Q: Which surface of the target does this nanobody cover? The target is the pyrroloquinoline quinone biosynthesis peptide chaperone PqqD from Acidobacteriota, and these are the two chains at the start.
Target sequence: MVRARVAELTDASVPKFAAGCRWGGPTEAPVVLFPEGAIRVEGTGRVILELCDGHFSLAEIVQKLETQFILAPKGKISADVRTFLEQLHAKRIVDY
Starting nanobody sequence: EVQLVESGGGLVQAGGSLRLSCVASGIDVETRMLAWYRQPPGNERDWVATITRFFTAYADSVKGRFTVSRDNAKNTLYLQMNSLEPEDTATYYCWDERSRIWGQGTLVTVSS

Co-folded model of the target and the binder:
Amino acid sequence: MVRARVAELTDASVPKFAAGCRWGGPTEAPVVLFPEGAIRVEGTGRVILELCDGHFSLAEIVQKLETQFILAPKGKISADVRTFLEQLHAKRIVDY
Amino acid sequence: EVQLVESGGGLVQAGGSLRLSCVASGIDVETRMLAWYRQPPGNERDWVATITRFFTAYADSVKGRFTVSRDNAKNTLYLQMNSLEPEDTATYYCWDERSRIWGQGTLVTVSS
């Protein structure tokens, strides 16, 4: 059985931590632990990852962030979230 | 066309420090997923560190000793290596995930 190594991210995708990945580190400066190492996220990355629990679609995550960051240029939040999740998927941190 | 040119390697004693540079052209380091890999003599390339606009990541073997960073104005990626050990001896390569281009590498030798 052959599985695709890269899933396409769509508005209906429901991202979640991949197997073997979890929050760790100090409460005030958390990191994501994964089998090969650890990731420190910048800016709003923590907020995005807290929503990656398998209960929110990409569209819902973007909508929540757009409510919080009303001054962002149109489309920027969606583009940044997509790029962020695709990069974490490439490191096998997030599945969708 | 994408080019990545590493520099800063050399001979250093255990416990020492080096800073490697990777000067990029054909891409903006600010927007890319860039990584350092290393290839110990006679072995395969191992992942060392990754930097994107959104996060940094480190292999367990270098966590706490190495720091990846970038200077967007100089279009340059850095690897600060502290507390070097002989097992850090390798050719260090810069890698751009999107273009899948490697640099030519810079040799780091850590002597005891």

A: It covers a strand of the target running from F34 to V41, together with helical residues between K76 and K91. The nanobody's CDR2 does most of the work. Its T56, Y58 and D60 pair backbone to backbone with the target's R40, A38 and E36, while F54 does the same with E42. F55 lies against I39, V41, F84, Q87 and L88, R53 forms a salt bridge with D80, and M33 and W47 both reach K91. Numbering simply counts along each chain. Everything here, structures and outcomes alike, is a model's prediction; none of it has been measured.

Q: True or false: compared with the best design so far, T52P in CDR2 changes binding to the target very little.

A: False; binding is predicted to become far worse, so T52 stays. T52 hydrogen-bonds to the target's Q87 and rests against it. With P52, the model finds no binding arrangement it trusts. Proline's rigid ring may restrict the loop here.

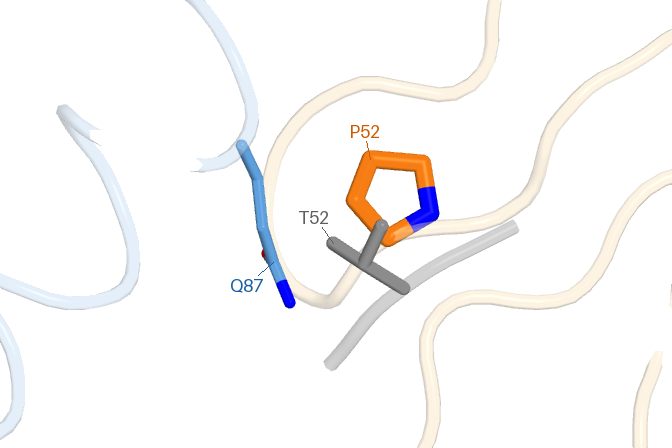
T52P, laid onto the earlier pose, beside the target's Q87; the old side chain is gray, the new one orange and the target blue. Here and below, any dashes link polar atoms that lie close in one sampled model; the description keeps to bonds found in a majority of the models.

Q: Before I put T56K with A57V on the order sheet, tell me: does the pair hurt binding to the target?

A: Yes, predicted binding suffers badly, and neither mutation is kept. T56 pairs with the backbone of the target's R40, and A57 sits against I39. The mutant has no reliable predicted pose. K56 would bring a positive charge near R40, and V57 is bulkier than alanine; either could be the trouble.

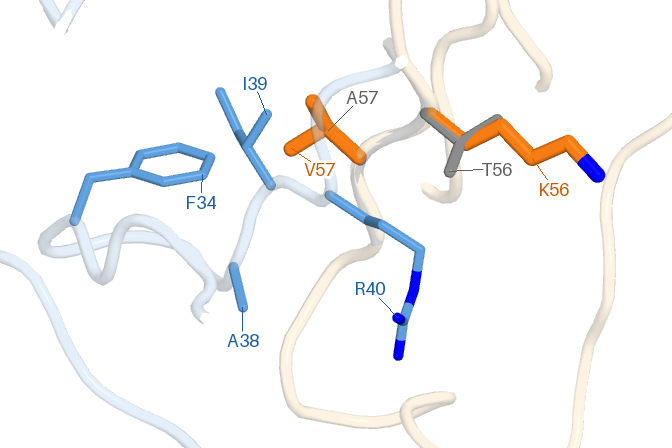
T56K and A57V, laid onto the earlier pose, near the target's F34, A38, I39 and R40.

Q: How would binding to the target shift if the binder took on R53N and F54N together?

A: It would probably weaken a great deal, so R53 and F54 remain. R53 has its salt bridge with the target's D80, though K76 is a like charge nearby. F54 lies against D80, T83 and F84. The model can't place the double mutant with confidence. Asparagine offers neither arginine's charge nor phenylalanine's aromatic surface, a likely reason for the loss.

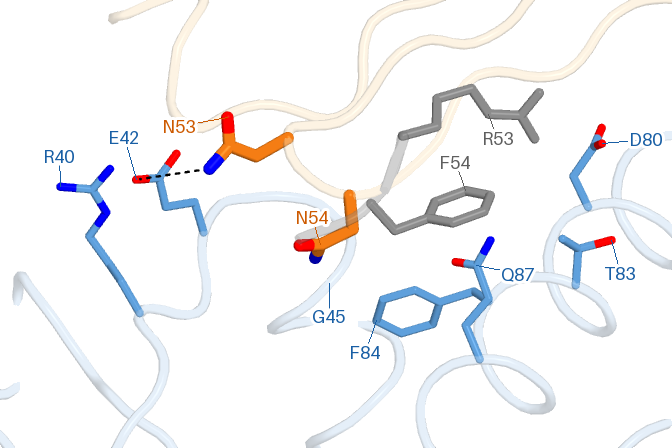
R53N and F54N near the target's R40, E42, G45, D80, T83, F84 and Q87.

Q: T52G plus F54W: does the pair help or hurt?

A: It helps, according to the prediction, and both mutations join the best design so far. G52 gives up the hydrogen bond to the target's Q87 and now only grazes it. W54 keeps the backbone pairing with E42 and reaches T44, G45 and I48 as well as D80 and F84, though it leaves T83. The larger aromatic ring probably accounts for that wider reach, but the pair was tested together, so neither mutation earns the credit alone.

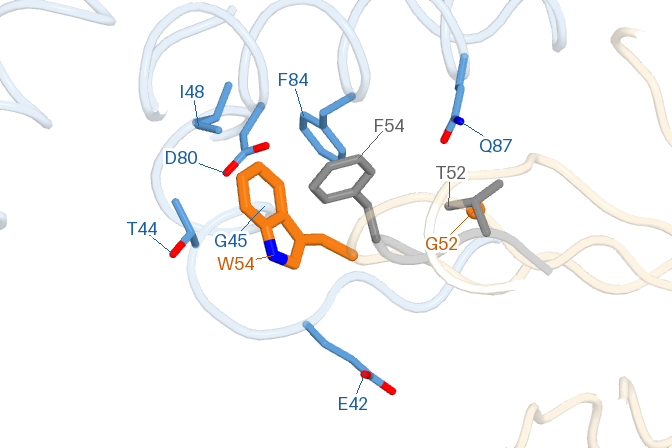
T52G and F54W near the target's E42, T44, G45, I48, D80, F84 and Q87.

Q: Could you describe how the G52S mutant fares against the target compared with the best design so far?

A: It's predicted to fare about equally, so G52 stays. S52 regains a hydrogen bond to the target's Q87, but R53 loses its own backbone hydrogen bond to that same residue. One polar contact may simply offset the other.

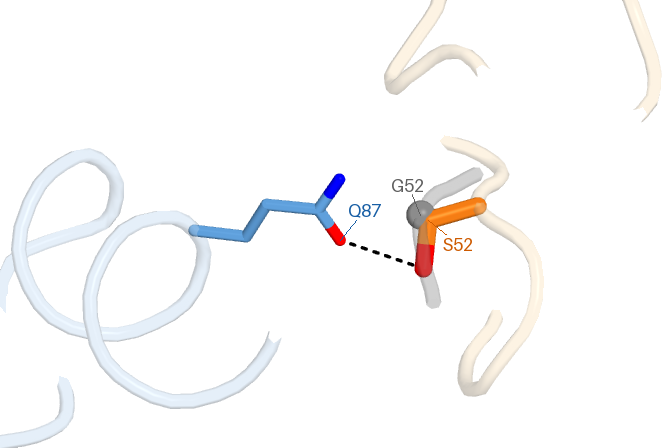
G52S beside the target's Q87.

Q: Assuming a mutant with R53K and F55Y were built, would it beat the best design so far at binding the target?

A: Probably not; the prediction has it falling short, and both originals stay. K53 keeps the salt bridge with the target's D80 but loses touch with T83. Y55 keeps F55's neighbors, I39, F84, Q87 and L88, and adds a hydrogen bond to Q87. So the contacts don't really explain the decline, and the two mutations can't be separated.

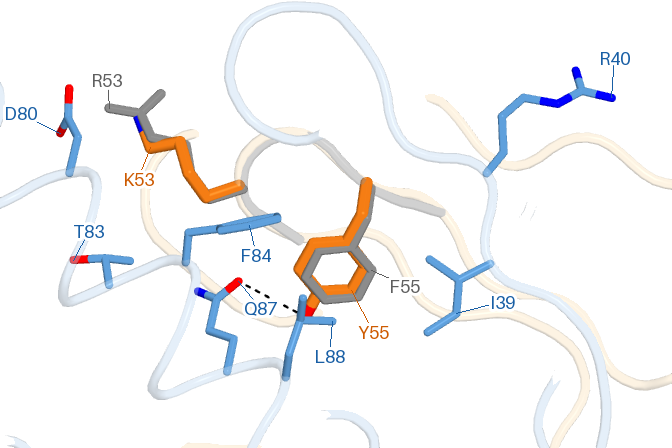
R53K and F55Y near the target's I39, R40, D80, T83, F84, Q87 and L88.

Q: True or false: compared with the best design so far, R53I with A57S changes binding to the target very little.

A: False; binding is predicted to deteriorate sharply, and the pair is dropped. R53 holds the salt bridge with the target's D80, and A57 touches I39. The mutant yields no dependable pose. Isoleucine has no charge to offer D80, which likely matters, though S57 may contribute.

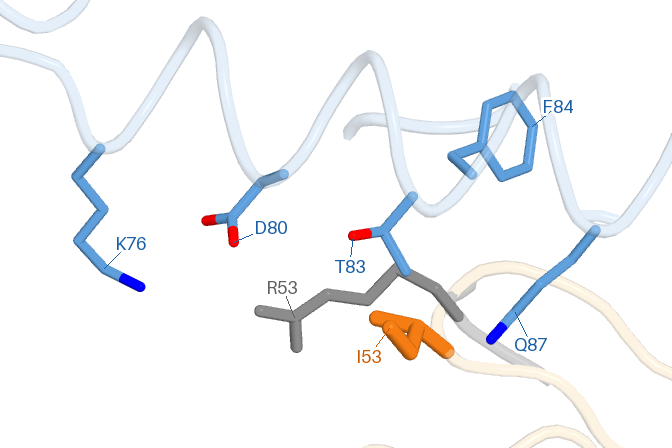
R53I, laid onto the earlier pose, near the target's K76, D80, T83, F84 and Q87.

Q: Before I put T56F and Y58L on the order sheet, tell me: do they hurt binding to the target?

A: Yes, predicted binding suffers, so T56 and Y58 stay. F56 keeps the backbone pairing with the target's R40 and leans on that residue too. L58, however, loses the backbone pairing with A38 and merely brushes G37 and A38. That lost pairing is the likelier cause, though the mutations weren't tested apart.

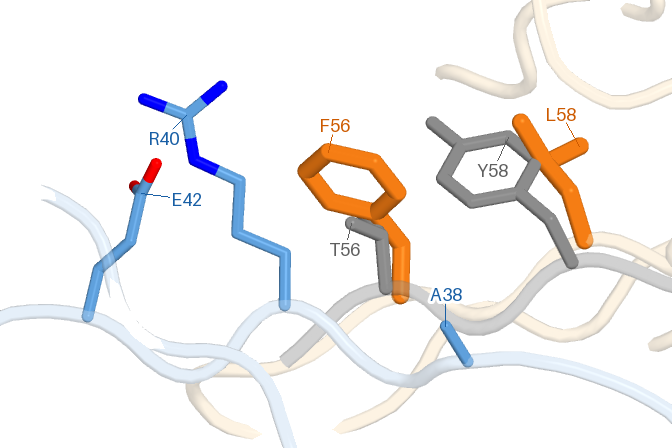
T56F and Y58L near the target's A38, R40 and E42.

Q: How would binding to the target shift if the binder took on F55W and A59R?

A: It would probably strengthen, and both mutations are carried forward. W55 keeps F55's contacts with the target's I39, F84, Q87 and L88, then adds K91 and a hydrogen bond to Q87. R59, like A59 before it, only skims E36 and G37. Tryptophan's larger aromatic surface is the more visible change, but R59 can't be ruled out as a contributor.

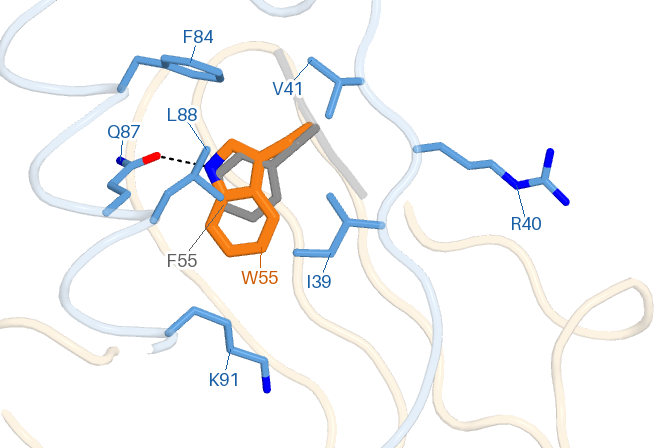
F55W near the target's I39, R40, V41, F84, Q87, L88 and K91.

Q: R32N in CDR1 together with A57N in CDR2: does the pair help or hurt?

A: It hurts, by a large predicted margin, and neither is kept. R32 had only a glancing contact with the target's Q87, and N32 has no lasting one. A57 loses its place against I39: the whole binder is predicted to sit differently, with N57's side chain hydrogen-bonding to the backbone of Q68. Asparagine is bulkier and more polar than alanine, which may not suit the spot beside I39.

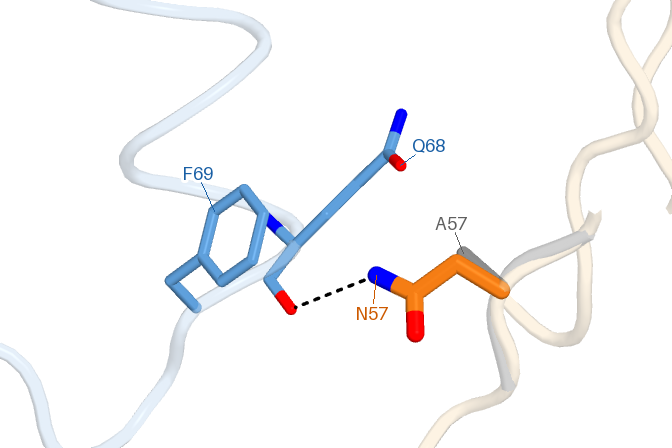
A57N in its new pose, with the old binder laid on, near the target's Q68 and F69.

Q: Could you describe how the W54T mutant fares against the target compared with the best design so far?

A: It's predicted to fare far worse, so W54 stays. W54 sits among the target's T44, G45, I48, D80 and F84. With T54 the binder shifts to another pose, where this residue meets T27 and P30 and its backbone hydrogen-bonds to R46 and E50. Threonine is probably too small to replace the tryptophan's anchoring surface.

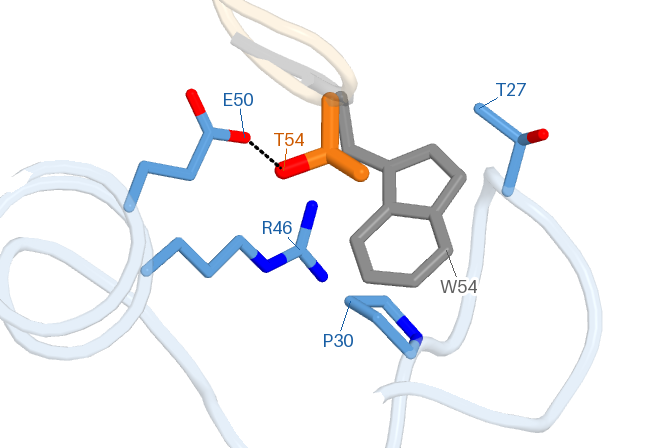
W54T in its new pose, with the old binder laid on, near the target's T27, P30, R46 and E50.

Q: Assuming the Y58R mutant were built, would it beat the best design so far at binding the target?

A: Most likely, yes, by the model's reckoning, and R58 is carried forward. It keeps the backbone pairing with the target's A38 and now also lies against that residue. Arginine's long side chain may help it do so, but this is a small change in contacts and may not be the full explanation.

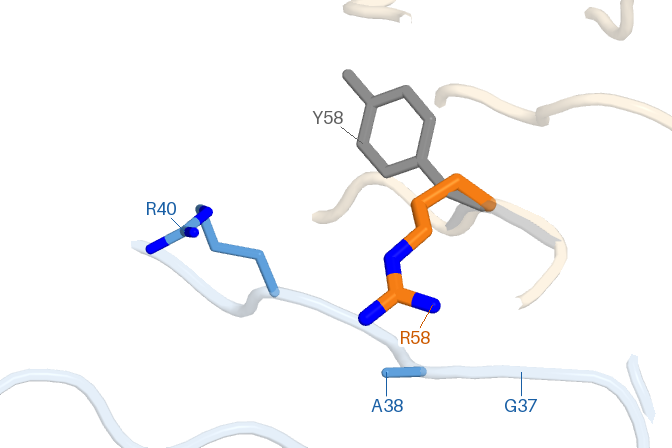
Y58R near the target's G37, A38 and R40.

Q: True or false: compared with the best design so far, T56S with R59H changes binding to the target very little.

A: True, as far as the prediction goes, and the best design so far keeps T56 and R59. S56 preserves the backbone pairing with the target's R40, and H59 still just grazes E36 and G37. Serine is small and polar like threonine, so the similar result is unsurprising.

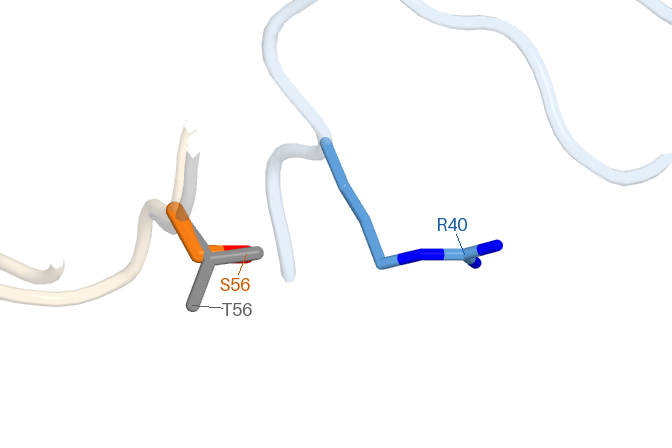
T56S beside the target's R40.

Q: Before I put W54R on the order sheet, tell me: does it hurt binding to the target?

A: Yes, predicted binding suffers severely, and W54 stays. The tryptophan's contacts with the target's T44, G45, I48, D80 and F84 have no trustworthy replacement, because the model settles on no pose for R54. Arginine is long but not aromatic, and its charge probably suits this largely uncharged pocket poorly, even with D80 nearby.

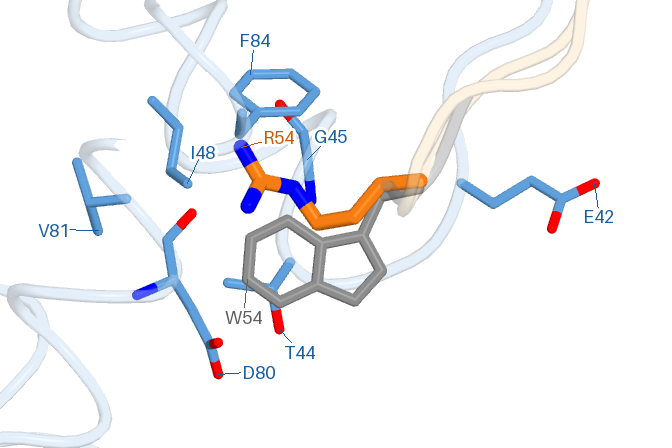
W54R, laid onto the earlier pose, near the target's E42, T44, G45, I48, D80, V81 and F84.

Q: How would binding to the target shift if the binder took on M33L in CDR1 and R100F in CDR3?

A: It would likely weaken a great deal, so both originals stay. M33 touches the target's Q87, A90 and K91; L33 keeps only Q87. R100 sits near a like charge, the target's R3, while F100 has no stable contact. Leucine's shorter reach may be part of the problem, but the pair leaves the cause unsettled.

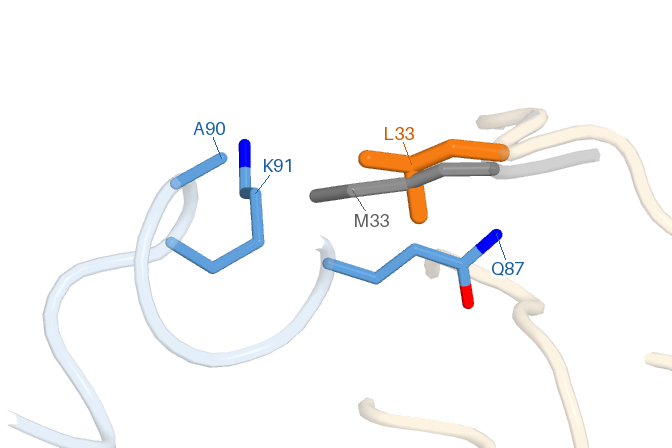
M33L near the target's Q87, A90 and K91.

Q: G52T plus R59D: does the pair help or hurt?

A: It hurts, with a large predicted loss, and G52 and R59 remain. Both make only light contact, G52 with the target's Q87 and R59 with E36 and G37. The mutant gives no pose worth trusting. D59 would put a negative charge near E36, a plausible source of repulsion, though T52 could also play a part.

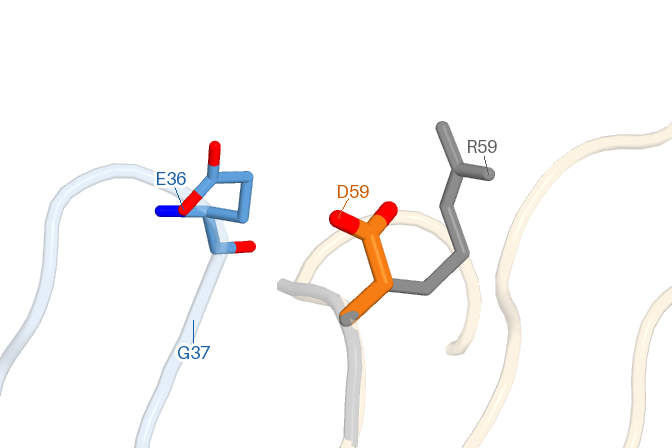
R59D, laid onto the earlier pose, near the target's E36 and G37.

Q: Could you describe how the mutant with T56Q and R59N fares against the target compared with the best design so far?

A: It's predicted to fare far worse, and neither mutation is kept. Q56 still pairs with the backbone of the target's R40, and N59 still brushes E36 but no longer G37. The notable loss is next door: R58 gives up its backbone pairing with A38. Glutamine's extra bulk at 56 might disturb the strand, but the pair doesn't settle that.

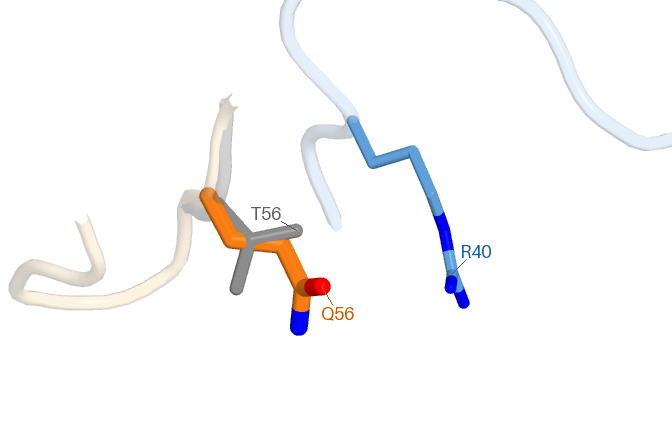
T56Q beside the target's R40.

Q: Assuming a mutant with D28I in CDR1 and T50N in CDR2 were built, would it beat the best design so far at binding the target?

A: Most likely, yes, on the model's prediction, and both mutations are carried forward. N50 hydrogen-bonds to the target's K91 and lies against it, where T50 only grazed it. Position 28 has no lasting contact before or after. Asparagine's polar side chain suits a charged lysine, so N50 is the likelier contributor, but I28 isn't excluded.

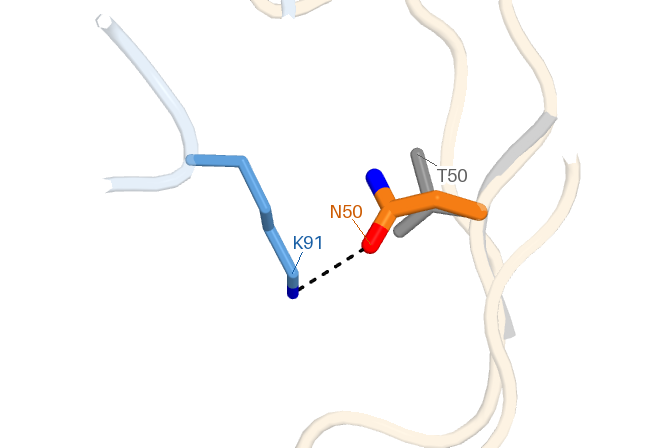
T50N beside the target's K91.

Q: Which design stands as the overall best, and what does it carry?

A: It's the one with D28I, T50N, T52G, F54W, F55W, Y58R and A59R, predicted to bind far better than the start, through an interface the model is confident in.
Final nanobody sequence: EVQLVESGGGLVQAGGSLRLSCVASGIIVETRMLAWYRQPPGNERDWVANIGRWWTARRDSVKGRFTVSRDNAKNTLYLQMNSLEPEDTATYYCWDERSRIWGQGTLVTVSS

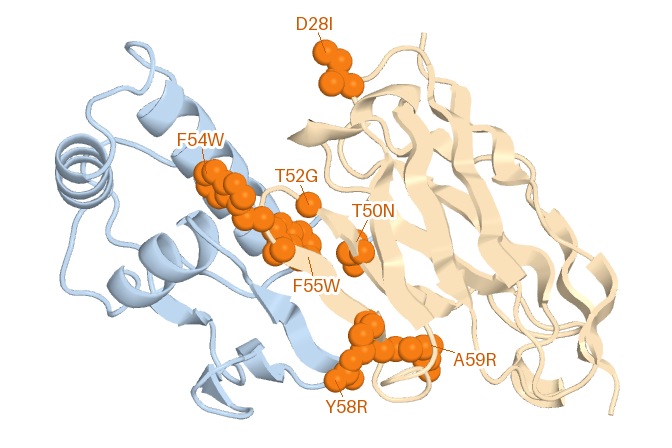
The whole final complex, with the target pale blue, the binder pale orange and the side chains changed from the start as orange spheres.

Q: So what does this target want from a binder?

A: The predictions favor a CDR2 that pairs with the target's strand and puts large aromatics beside it. Position 54 wants tryptophan, near T44, G45, I48, D80 and F84; threonine and arginine both fail there in the model. Position 55 also favors tryptophan, against I39, F84, Q87, L88 and K91, although it arrived with A59R. Position 53 favors arginine facing D80: asparagine, isoleucine and even lysine came out worse, each alongside another mutation. At 56, a small polar threonine or serine is safest, and at 57 alanine, since every larger residue tried there came with a steep predicted loss, always in a pair. Position 58 favors arginine, provided its backbone pairing with A38 survives. Asparagine at 50 looks useful for reaching K91, and methionine at 33 is worth keeping. Position 52 tolerates glycine or serine, but proline is best avoided. At 59, where contact is light, arginine or histidine seems acceptable, while aspartate near E36 looks risky.